User: The target is a bacterial thioesterase, and the binder is a 93-residue minibinder.
Target sequence: MTLSEEQREQIKTHAGRAFPFVERCGVETLEVDRGYCRMRMPLAPNHNHVGTMYAGALYTLAELPGGVIYMTSFDTSRFYPIVKDMQIRFRRPATTDIEVEVRISEEEVQRVQAEAEANGKCDFAWDTELKNSHGEVVATTRNLYQLRRIGQ
Starting binder sequence: SEPRFYINYEALINEKDFEIFREQMSYALGNLIFLAMNHPKIQELLKKLKAKVDKMDEKQFKRLVKALKRIYKRHGGKPYILEDDIKELIKAL

Backbone model:
């Protein structure tokens, strides 16, 4: 049920290189496991002209765990995910590197897969808090995904 | 049933620029390698294919696009790839 150290390292390396934009922003995958993802967006390459983090980088940090949790926790040979909706609220200026942490329970993983297998698709969702290096919340999100059966 | 992996054929087959296609295909294969993490034989085929794509020339590019189009049509325009499709792509190069 848990991932091997080699699998965790492979996923962490891949997550930062999944496509050109992610690679350019320099996002770091700090920790992954089944049902778990922690990532950090560096400020330096992603600041705006006033020195705070670009809102698009904050959005990216909040969204990326969806793909990582998919890779660690769902059967990738039977299902694929889409992003259905994403709501973000900006609470404070982001003046440091910013972190996100996401968990999904094993019960929820099994429920979503069972429903997607039976009905072709199933929605799943979580909230995130984007936190600065002082533990303060700079943004919050509501992420809505859908797991879909491949080849339907 | 046989493992299936998601792939966006249309993004790949509609790219006319060789260098951009090679980069896009390399990223797509990199993603497939990790999607196939629990299927070692498929993962090794994908690594072999990626190595060939990273070194391919323009003639190989044209053959690869034709093979991708053939596979996509064979699957009814559905965005998935099977082990035998990967072997077919390797042979096209």
């Amino acid at each position: 049920m848990t991932l091997s150290e080699e699998q965790r390292e492979q996923i962490k390396t891949h997550a930062g290189r999944a496509f050109p934009f992610v690679e350019r922003c320099g996002v770091e995958t700090l920790e992954v496991d089944r049902g778990y993802c922690r990532m950090r967006m560096p400020l330096a390459p992603n600041h705006n002209h006033v020195g705070t983090m670009y809102a698009g980088a904050l959005y990216t940090l909040a969204e990326l765990p969806g793909g990582v949790i998919y890779m660690t926790s769902f059967d990738t040979s039977r299902f694929y995910p889409i992003v259905k909706d994403m709501q973000i609220r900006f609470r404070r200026p982001a003046t440091t590197d910013i972190e996100v942490e996401v968990r999904i329970s094993e019960e929820e993983v099994q429920r979503v897969q069972a429903e997607a297998e039976a009905n072709g698709k199933c929605d799943f969702a979580w909230d995130t808090e984007l936190k600065n290096s002082h533990g303060e919340v700079v943004a919050t999100t509501r992420n809505l995904y859908q797991l879909r059966r491949i080849g339907q | 049933s046989e493992p299936r992996f998601y792939i966006n054929y249309e993004a790949l087959i509609n790219e006319k620029d060789f260098e951009i296609f090679r980069e896009q295909m390399s990223y797509a294969l990199g993603n497939l390698i990790f999607l196939a993490m629990n299927h070692p034989k498929i993962q090794e085929l994908l690594k072999k294919l990626k190595a060939k794509v990273d070194k391919m020339d323009e003639k190989q590019f044209k053959r690869l696009v034709k093979a991708l189009k053939r596979i996509y049509k064979r699957h009814g325009g559905k965005p998935y790839i099977l082990e035998d499709d990967i072997k077919e792509l390797i042979k096209a190069l």
The contacts and the effects on binding discussed here all come from a structure prediction model, and none has been measured, so real binding may differ.
The starting design is the first incumbent. On its helix 2, Phe34 packs on the target's Gln10, His14 and Met71. Leu35 packs on the target's Tyr70 and Thr76, and its backbone hydrogen-bonds to Thr76. Glu83, on helix 5, has no steady target contact. Say whether Phe34Val, Leu35Asn and Glu83Lys together raise predicted binding.

Model: They do, and by a large margin, so all three mutations carry forward into a new incumbent. Val34 still packs on the target's His14 and Met71, while Asn35 keeps its backbone hydrogen bond and its packing on Thr76. Lys83 still touches nothing. Binder Gln43 gains a hydrogen bond to the target's Gln10, perhaps because the smaller Val34 leaves more room nearby. The three mutations arrive together, so none can be credited alone.

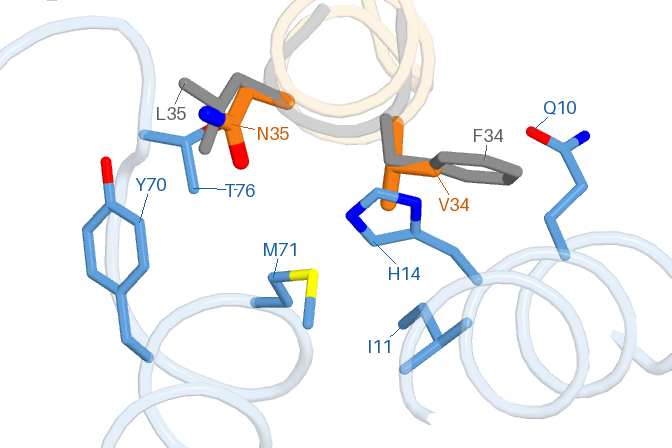
Close-up of Phe34Val and Leu35Asn, with the old side chains in gray, the new ones in orange and the target's Gln10, Ile11, His14, Tyr70, Met71 and Thr76 in blue. The close-ups each come from a single predicted structure, whose polar contacts are dashed; only those that persist from model to model count as bonds in the text.

User: Next, Phe5Leu and Tyr27Arg. Phe5, in an N-terminal loop, packs on the target's Thr76 and Ser77. Tyr27, on helix 2, packs on the target's Ala18, Phe19 and Pro20 and hydrogen-bonds to its Glu23. Does this pair leave predicted binding unchanged?

Model: No, binding is predicted to go down, and the incumbent stays. Arg27 forms a salt bridge with the target's Glu23 and a hydrogen bond to the backbone of Arg17, but it no longer packs on Ala18. Leu5 makes only slight contact with the target. The likely reason is lost aromatic packing, which the new charge pairing doesn't make up for, though the two mutations can't be separated.

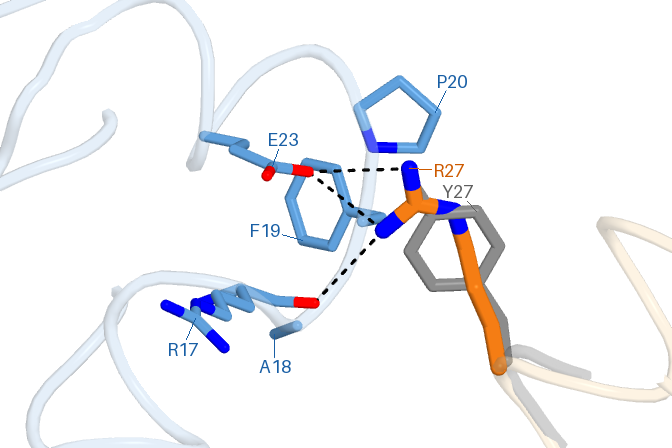
Close-up of Tyr27Arg beside the target's Arg17, Ala18, Phe19, Pro20 and Glu23.

User: Take Phe5Asn, Tyr27Lys and Tyr80Thr. Phe5 and Tyr27 have the contacts just described, and Tyr80, in a C-terminal loop, packs on the target's Ile150 and Gly151. Does this variant still hold onto the target as well as before?

Model: No, it is predicted to hold on far less well, and the incumbent stays. The model can't settle on a reliable placement for this variant, so there are no new contacts to read. Three aromatic side chains leave the interface at once, which probably strips out too much packing. Which loss matters most is unknown.

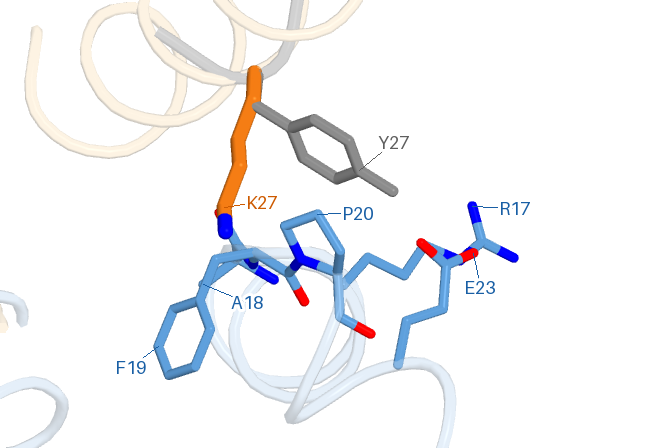
Close-up of Tyr27Lys, with the variant laid onto the earlier design's pose, near the target's Arg17, Ala18, Phe19, Pro20 and Glu23.

User: Now Arg4Val, Tyr6Met and Lys78Tyr, all in loops. Arg4 shares a backbone-to-backbone hydrogen bond with the target's Ser77 and packs on Ile150. Tyr6 packs on the target's Tyr80. Lys78 packs on the target's Gln152 and hydrogen-bonds to its backbone. Will the target be bound less tightly?

Model: Yes, far less tightly by the model's estimate, so the incumbent stays. Val4 keeps both of Arg4's contacts, and Met6 packs on the target's Tyr80 and Ile150. Tyr78, however, has little contact with Gln152 and no hydrogen bond to it, and the unchanged Phe5 stops packing on Thr76. Those losses may contribute, but they look small beside so large a drop.

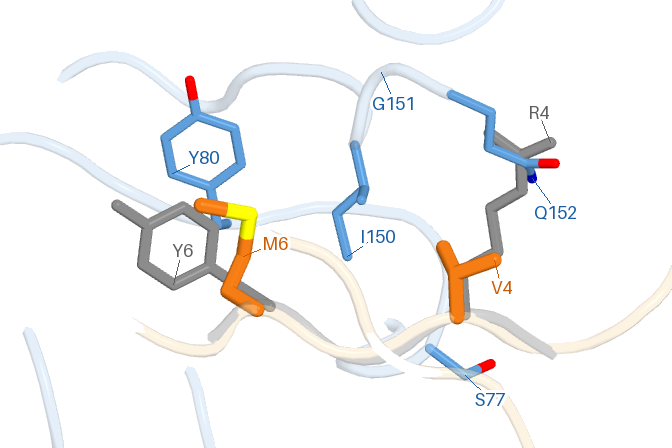
Close-up of Arg4Val and Tyr6Met near the target's Ser77, Tyr80, Ile150, Gly151 and Gln152.

User: Consider Asn31Asp with Lys78Leu. Asn31, on helix 2, packs on the target's His14, hydrogen-bonds to it, and also hydrogen-bonds to the backbone of Ala18. Lys78 has the Gln152 contacts already mentioned. If these were made, would binding to the target suffer?

Model: No, it is predicted to hold about steady, and the incumbent stays. Asp31 keeps the packing and the hydrogen bond to the target's His14 but loses the one to Ala18. Leu78 swaps the Gln152 contacts for packing on Gly151. It seems that neither Lys78's charge nor the Ala18 hydrogen bond is essential here.

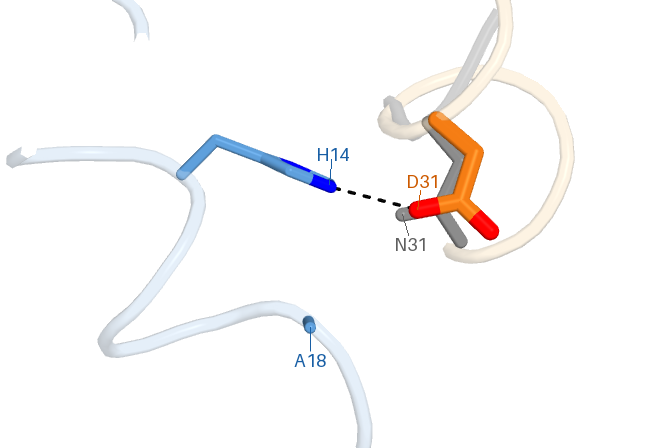
Close-up of Asn31Asp near the target's His14 and Ala18.

User: Then Tyr27Lys, Val34Tyr and Gln43Lys. Tyr27 has its contacts with the target's Ala18, Phe19, Pro20 and Glu23, Val34 packs on His14 and Met71, and Gln43, on helix 3, hydrogen-bonds to Gln10. Does this set do anything to predicted binding at all?

Model: Yes, it weakens it greatly, and the incumbent stays. Once more the model gives no dependable placement, so the new side chains' contacts can't be described. Tyr34 is much bulkier than Val34 and may not fit, while Lys27 gives up an aromatic ring. Either could be responsible.

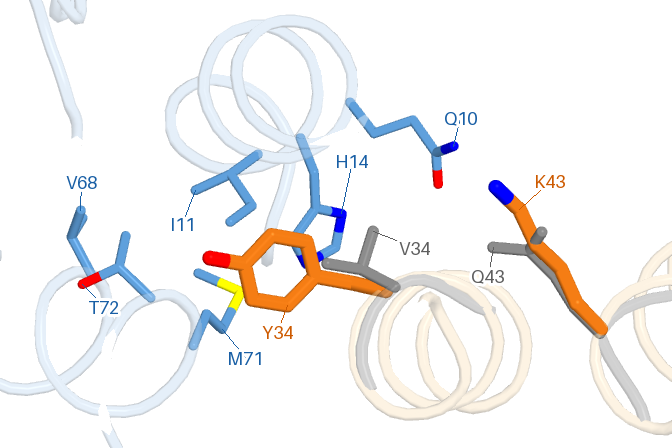
Close-up of Val34Tyr and Gln43Lys, with the variant laid onto the earlier design's pose, near the target's Gln10, Ile11, His14, Val68, Met71 and Thr72.

User: Say whether Arg4Glu, Met37Leu and Tyr80Phe raise predicted binding. Arg4 touches the target's Ser77 and Ile150 as before, Met37, in the loop after helix 2, packs on Gln7 and Ile11, and Tyr80 packs on Ile150 and Gly151.

Model: They don't; they are predicted to lower it a great deal, and the incumbent stays. Glu4 keeps Arg4's contacts, and Leu37 packs on the target's Gln7, Gln10 and Ile11. Phe80 keeps Gly151 but loses Ile150, and the unchanged Asn31 loses its hydrogen bond to Ala18. These modest changes don't explain the size of the drop.

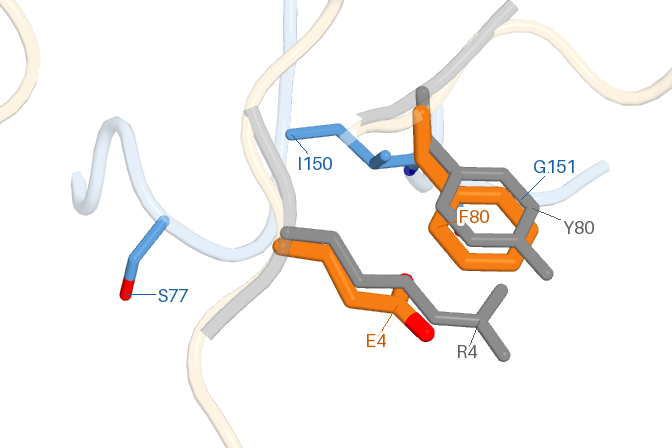
Close-up of Arg4Glu and Tyr80Phe near the target's Ser77, Ile150 and Gly151.

User: Does Arg4Ser with Asn35Thr leave predicted binding unchanged? Arg4 has the same contacts with the target's Ser77 and Ile150, and Asn35 packs on Thr76 and hydrogen-bonds to it through its backbone.

Model: Yes, roughly unchanged, and the incumbent stays. Ser4 has only light contact with the target around Ser77 and Ile150, while Thr35 keeps both of Asn35's contacts. That suggests Arg4's long side chain isn't indispensable, and that position 35 accepts another small polar residue.

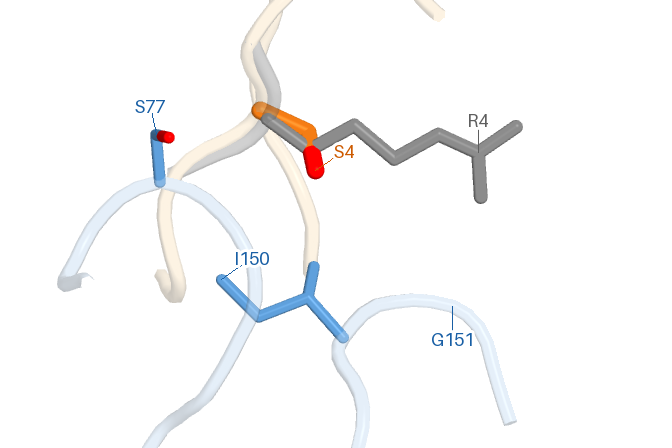
Close-up of Arg4Ser near the target's Ser77, Ile150 and Gly151.

User: What about Phe5Met and Asn35Val? Phe5 packs on the target's Thr76 and Ser77, and Asn35 has its two Thr76 contacts. Does this variant still hold onto the target as well as before?

Model: No, it is predicted to hold on far less well, and the incumbent stays. Val35 keeps both contacts with Thr76, but Met5 leaves Thr76 and Ser77 and only grazes Ile150. The lost aromatic packing at position 5 is the more visible change, though Val35 can't be cleared.

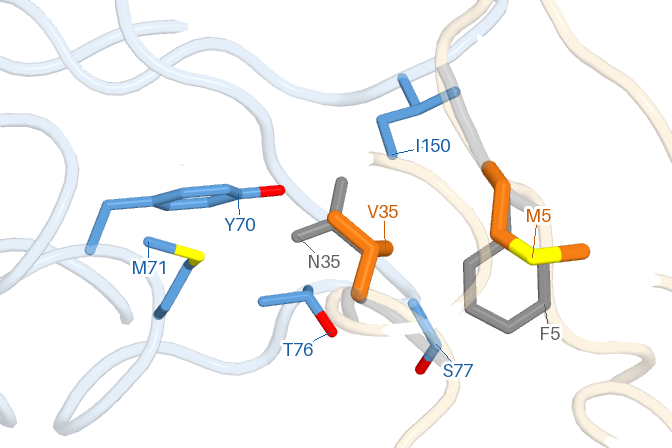
Close-up of Asn35Val and Phe5Met near the target's Tyr70, Met71, Thr76, Ser77 and Ile150.

User: Now two residues with no steady target contact: Lys41Glu on helix 3 and Leu82Val in a C-terminal loop. Will the target be bound less tightly?

Model: No, more tightly, according to the prediction. Both mutations carry forward, and this variant becomes the incumbent. Glu41 and Val82 still touch nothing on the target, and the unchanged Asn31 even loses its packing on His14 and its hydrogen bond to Ala18. The contacts don't explain the gain, and it can't be assigned to either mutation.

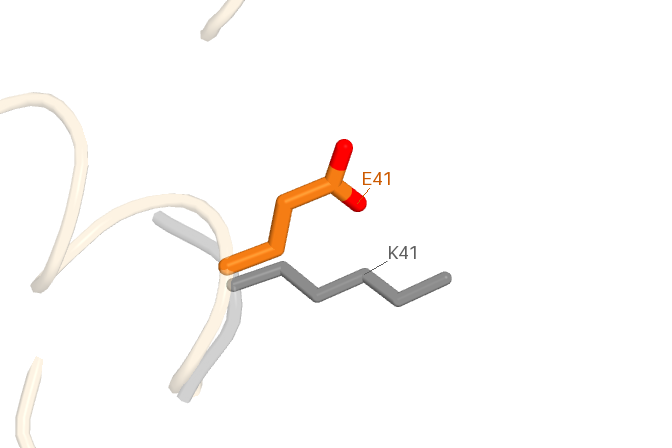
Close-up of Lys41Glu, with no target residue close enough to be drawn.

User: On this new incumbent, take Pro3Val and Tyr27Arg. Pro3, near the N-terminus, lightly touches the target's Ser77, and Tyr27 keeps its packing on Ala18, Phe19 and Pro20 and its hydrogen bond to Glu23. If these were made, would predicted binding suffer?

Model: Yes, it would suffer badly, and the incumbent stays. Arg27 again pairs with the target's Glu23 and hydrogen-bonds to the backbone of Arg17, yet loses Ala18. Val3 touches Ser77 as lightly as Pro3 did. Elsewhere, Arg4 loses its backbone hydrogen bond to Ser77, and Tyr80 loses its packing on Ile150. A salt bridge again seems a poor trade for the tyrosine ring.

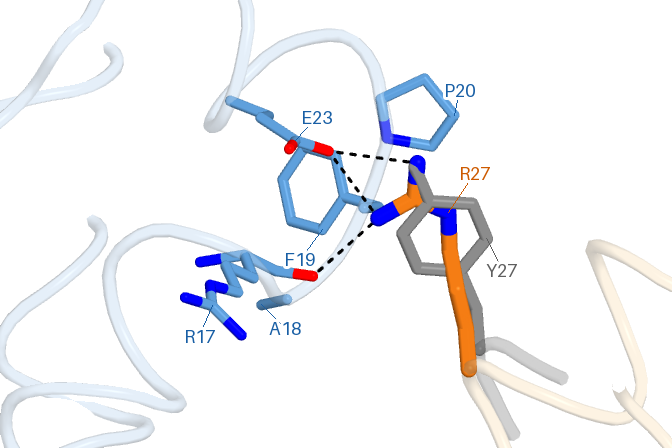
Close-up of Tyr27Arg on the newer incumbent, near the target's Arg17, Ala18, Phe19, Pro20 and Glu23.

User: Next, Pro3Arg, Tyr27Ile and Asn35Ala, where the old residues touch Ser77, the Ala18 to Glu23 stretch, and Thr76 of the target, respectively. Does this do anything to predicted binding at all?

Model: Yes, it weakens it greatly, and the incumbent stays. Ile27 packs only on the target's Pro20. Arg3 now packs on Ser77, and Ala35 packs on Met71 while keeping its backbone hydrogen bond to Thr76. Isoleucine is greasy but has neither a ring nor a polar group, which probably explains the lost contacts at position 27.

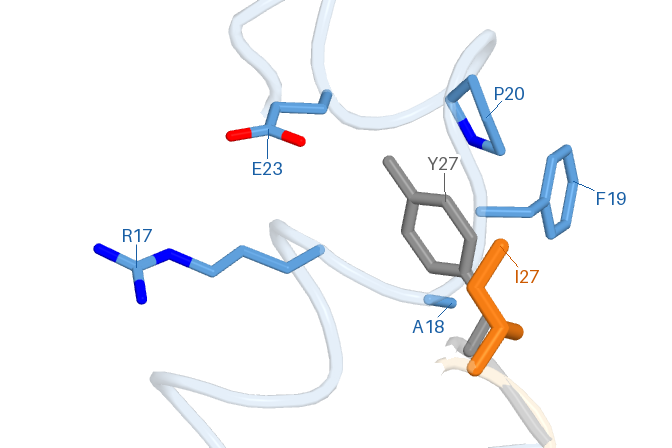
Close-up of Tyr27Ile near the target's Arg17, Ala18, Phe19, Pro20 and Glu23.

User: Say whether Tyr6Glu, Asn31Ser and Met37Phe raise predicted binding. Tyr6 packs on the target's Tyr80, Asn31 now only lightly touches His14 and Met71, and Met37 packs on Gln7 and Ile11.

Model: They don't; they are predicted to lower it, and the incumbent stays. Glu6 still packs on Tyr80, and Ser31 hydrogen-bonds to His14. Phe37 packs on the target's Glu6, Gln7 and Gln10 but loses Ile11, and the neighboring Asn38 loses its hydrogen bond to Gln7. Phenylalanine may be too bulky for this spot, though the other two mutations could also contribute.

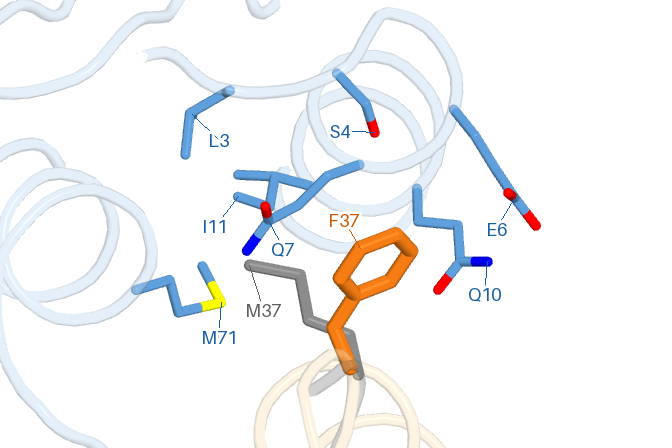
Close-up of Met37Phe near the target's Leu3, Ser4, Glu6, Gln7, Gln10, Ile11 and Met71.

User: Does the set Phe5Leu, Asn31Arg and Lys78Arg leave predicted binding unchanged? Phe5 packs on the target's Thr76 and Ser77, Asn31 lightly touches His14 and Met71, and Lys78 now packs on Gly151.

Model: No, binding is predicted to go down sharply, and the incumbent stays. Arg31 packs on the target's His14, and Arg78 keeps Gly151. Leu5, though, makes only faint contact with Thr76 and Ile150. Losing the ring at position 5 is the likeliest culprit, but the variant doesn't isolate it.

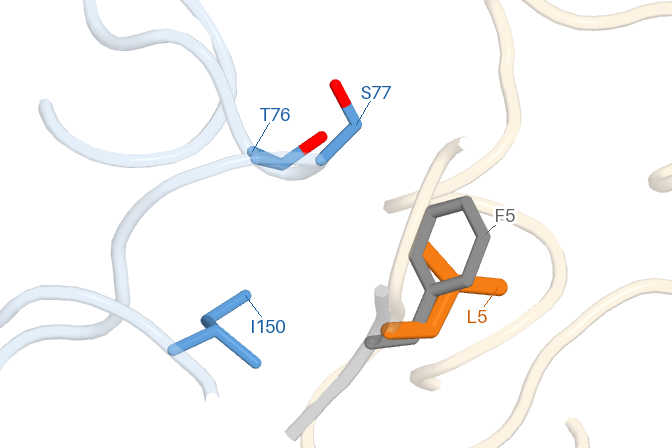
Close-up of Phe5Leu near the target's Thr76, Ser77 and Ile150.

User: Take Tyr6Phe, Asn35Leu and Gln43Lys. Tyr6 packs on the target's Tyr80, Asn35 has its Thr76 contacts, and Gln43 hydrogen-bonds to Gln10. Does this variant still hold onto the target as well as before?

Model: Yes, about as well, by prediction, and the incumbent stays. Phe6 still packs on Tyr80, Lys43 still hydrogen-bonds to Gln10, and Leu35 adds packing on Tyr70 to the Thr76 contacts. The old contacts all survive, which fits the flat result. It also suggests that Asn35 isn't strictly needed.

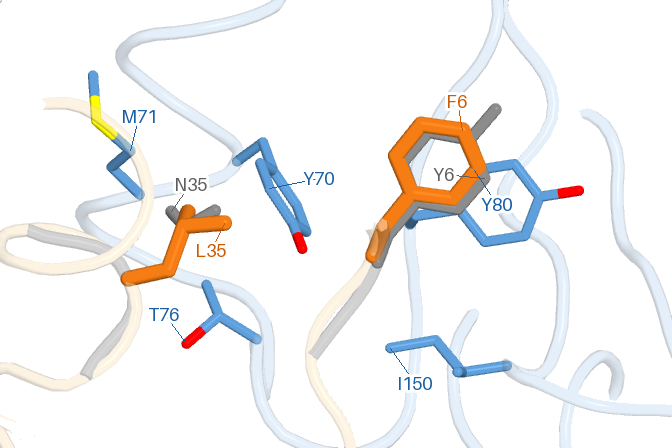
Close-up of Asn35Leu and Tyr6Phe near the target's Tyr70, Met71, Thr76, Tyr80 and Ile150.

User: And Pro3Thr, Tyr27Gln and Lys78Gln? Pro3 lightly touches the target's Ser77, Tyr27 has its full set of contacts from Ala18 to Glu23, and Lys78 packs on Gly151. Will the target be bound less tightly?

Model: Yes, far less tightly, the model predicts, and the incumbent stays. Gln27 packs only on the target's Phe19 and loses the hydrogen bond to Glu23. Thr3 and Gln78 make only light contact, and Arg4 loses its contacts with Ser77 and Ile150. Glutamine is polar but has no ring to cover the surface Tyr27 covers, a likely part of the loss.

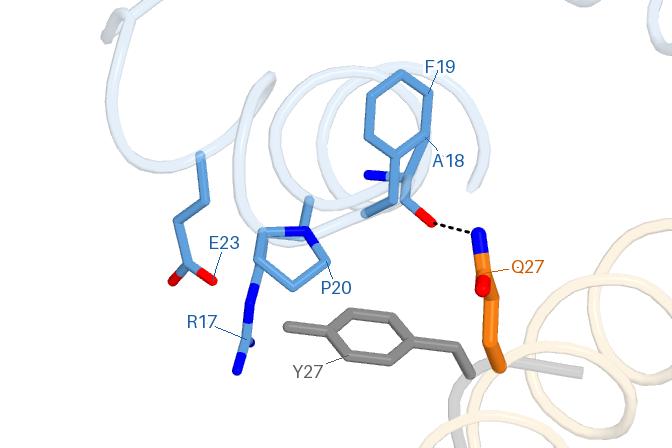
Close-up of Tyr27Gln near the target's Arg17, Ala18, Phe19, Pro20 and Glu23.

User: Which design is best overall?

Model: The last incumbent, which carries Phe34Val, Leu35Asn, Lys41Glu, Leu82Val and Glu83Lys. It is predicted to bind far more tightly than the starting design.
Final binder sequence: SEPRFYINYEALINEKDFEIFREQMSYALGNLIVNAMNHPEIQELLKKLKAKVDKMDEKQFKRLVKALKRIYKRHGGKPYIVKDDIKELIKAL

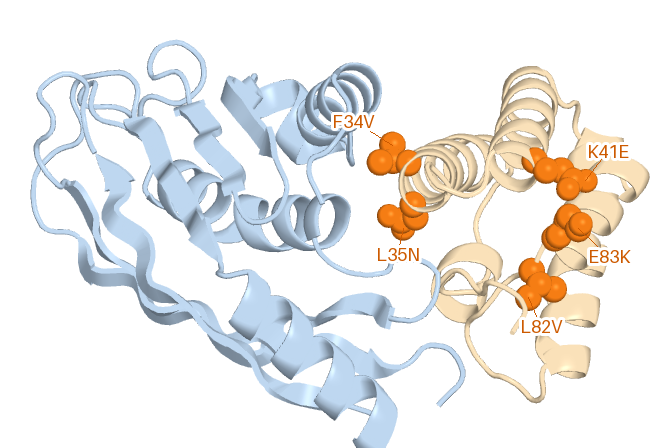
The whole final complex, with the target in pale blue, the binder in pale orange and the side chains that differ from the start as orange spheres.

User: So what does this target want from a binder?

Model: The predictions favor an aromatic residue that can also hydrogen-bond at position 27, to cover the target's Ala18, Phe19 and Pro20 and reach Glu23. Arg, Lys, Ile and Gln all come with losses there, though always alongside other mutations. They also favor keeping Phe5 against Thr76 and Ser77, since variants with Leu, Met or Asn all do worse, and keeping Tyr80 against Ile150 and Gly151, with the same caveat.

Facing His14 and Met71, a compact Val34 looks better than a bulky aromatic. Met37, against Gln7 and Ile11, is best left alone, since the variants with Leu or Phe both lose.

Other positions look more forgiving. Position 35 tolerates Thr or Leu as long as its backbone keeps hold of Thr76. Phe at 6, Lys at 43, Ser at 4, and Asp at 31 with Leu at 78 each appear in a variant that holds steady. What to avoid, then, is trading aromatic packing for charge or a flexible chain. Mutations away from the interface can matter too, as Lys41Glu with Leu82Val suggests, for reasons the contacts don't show.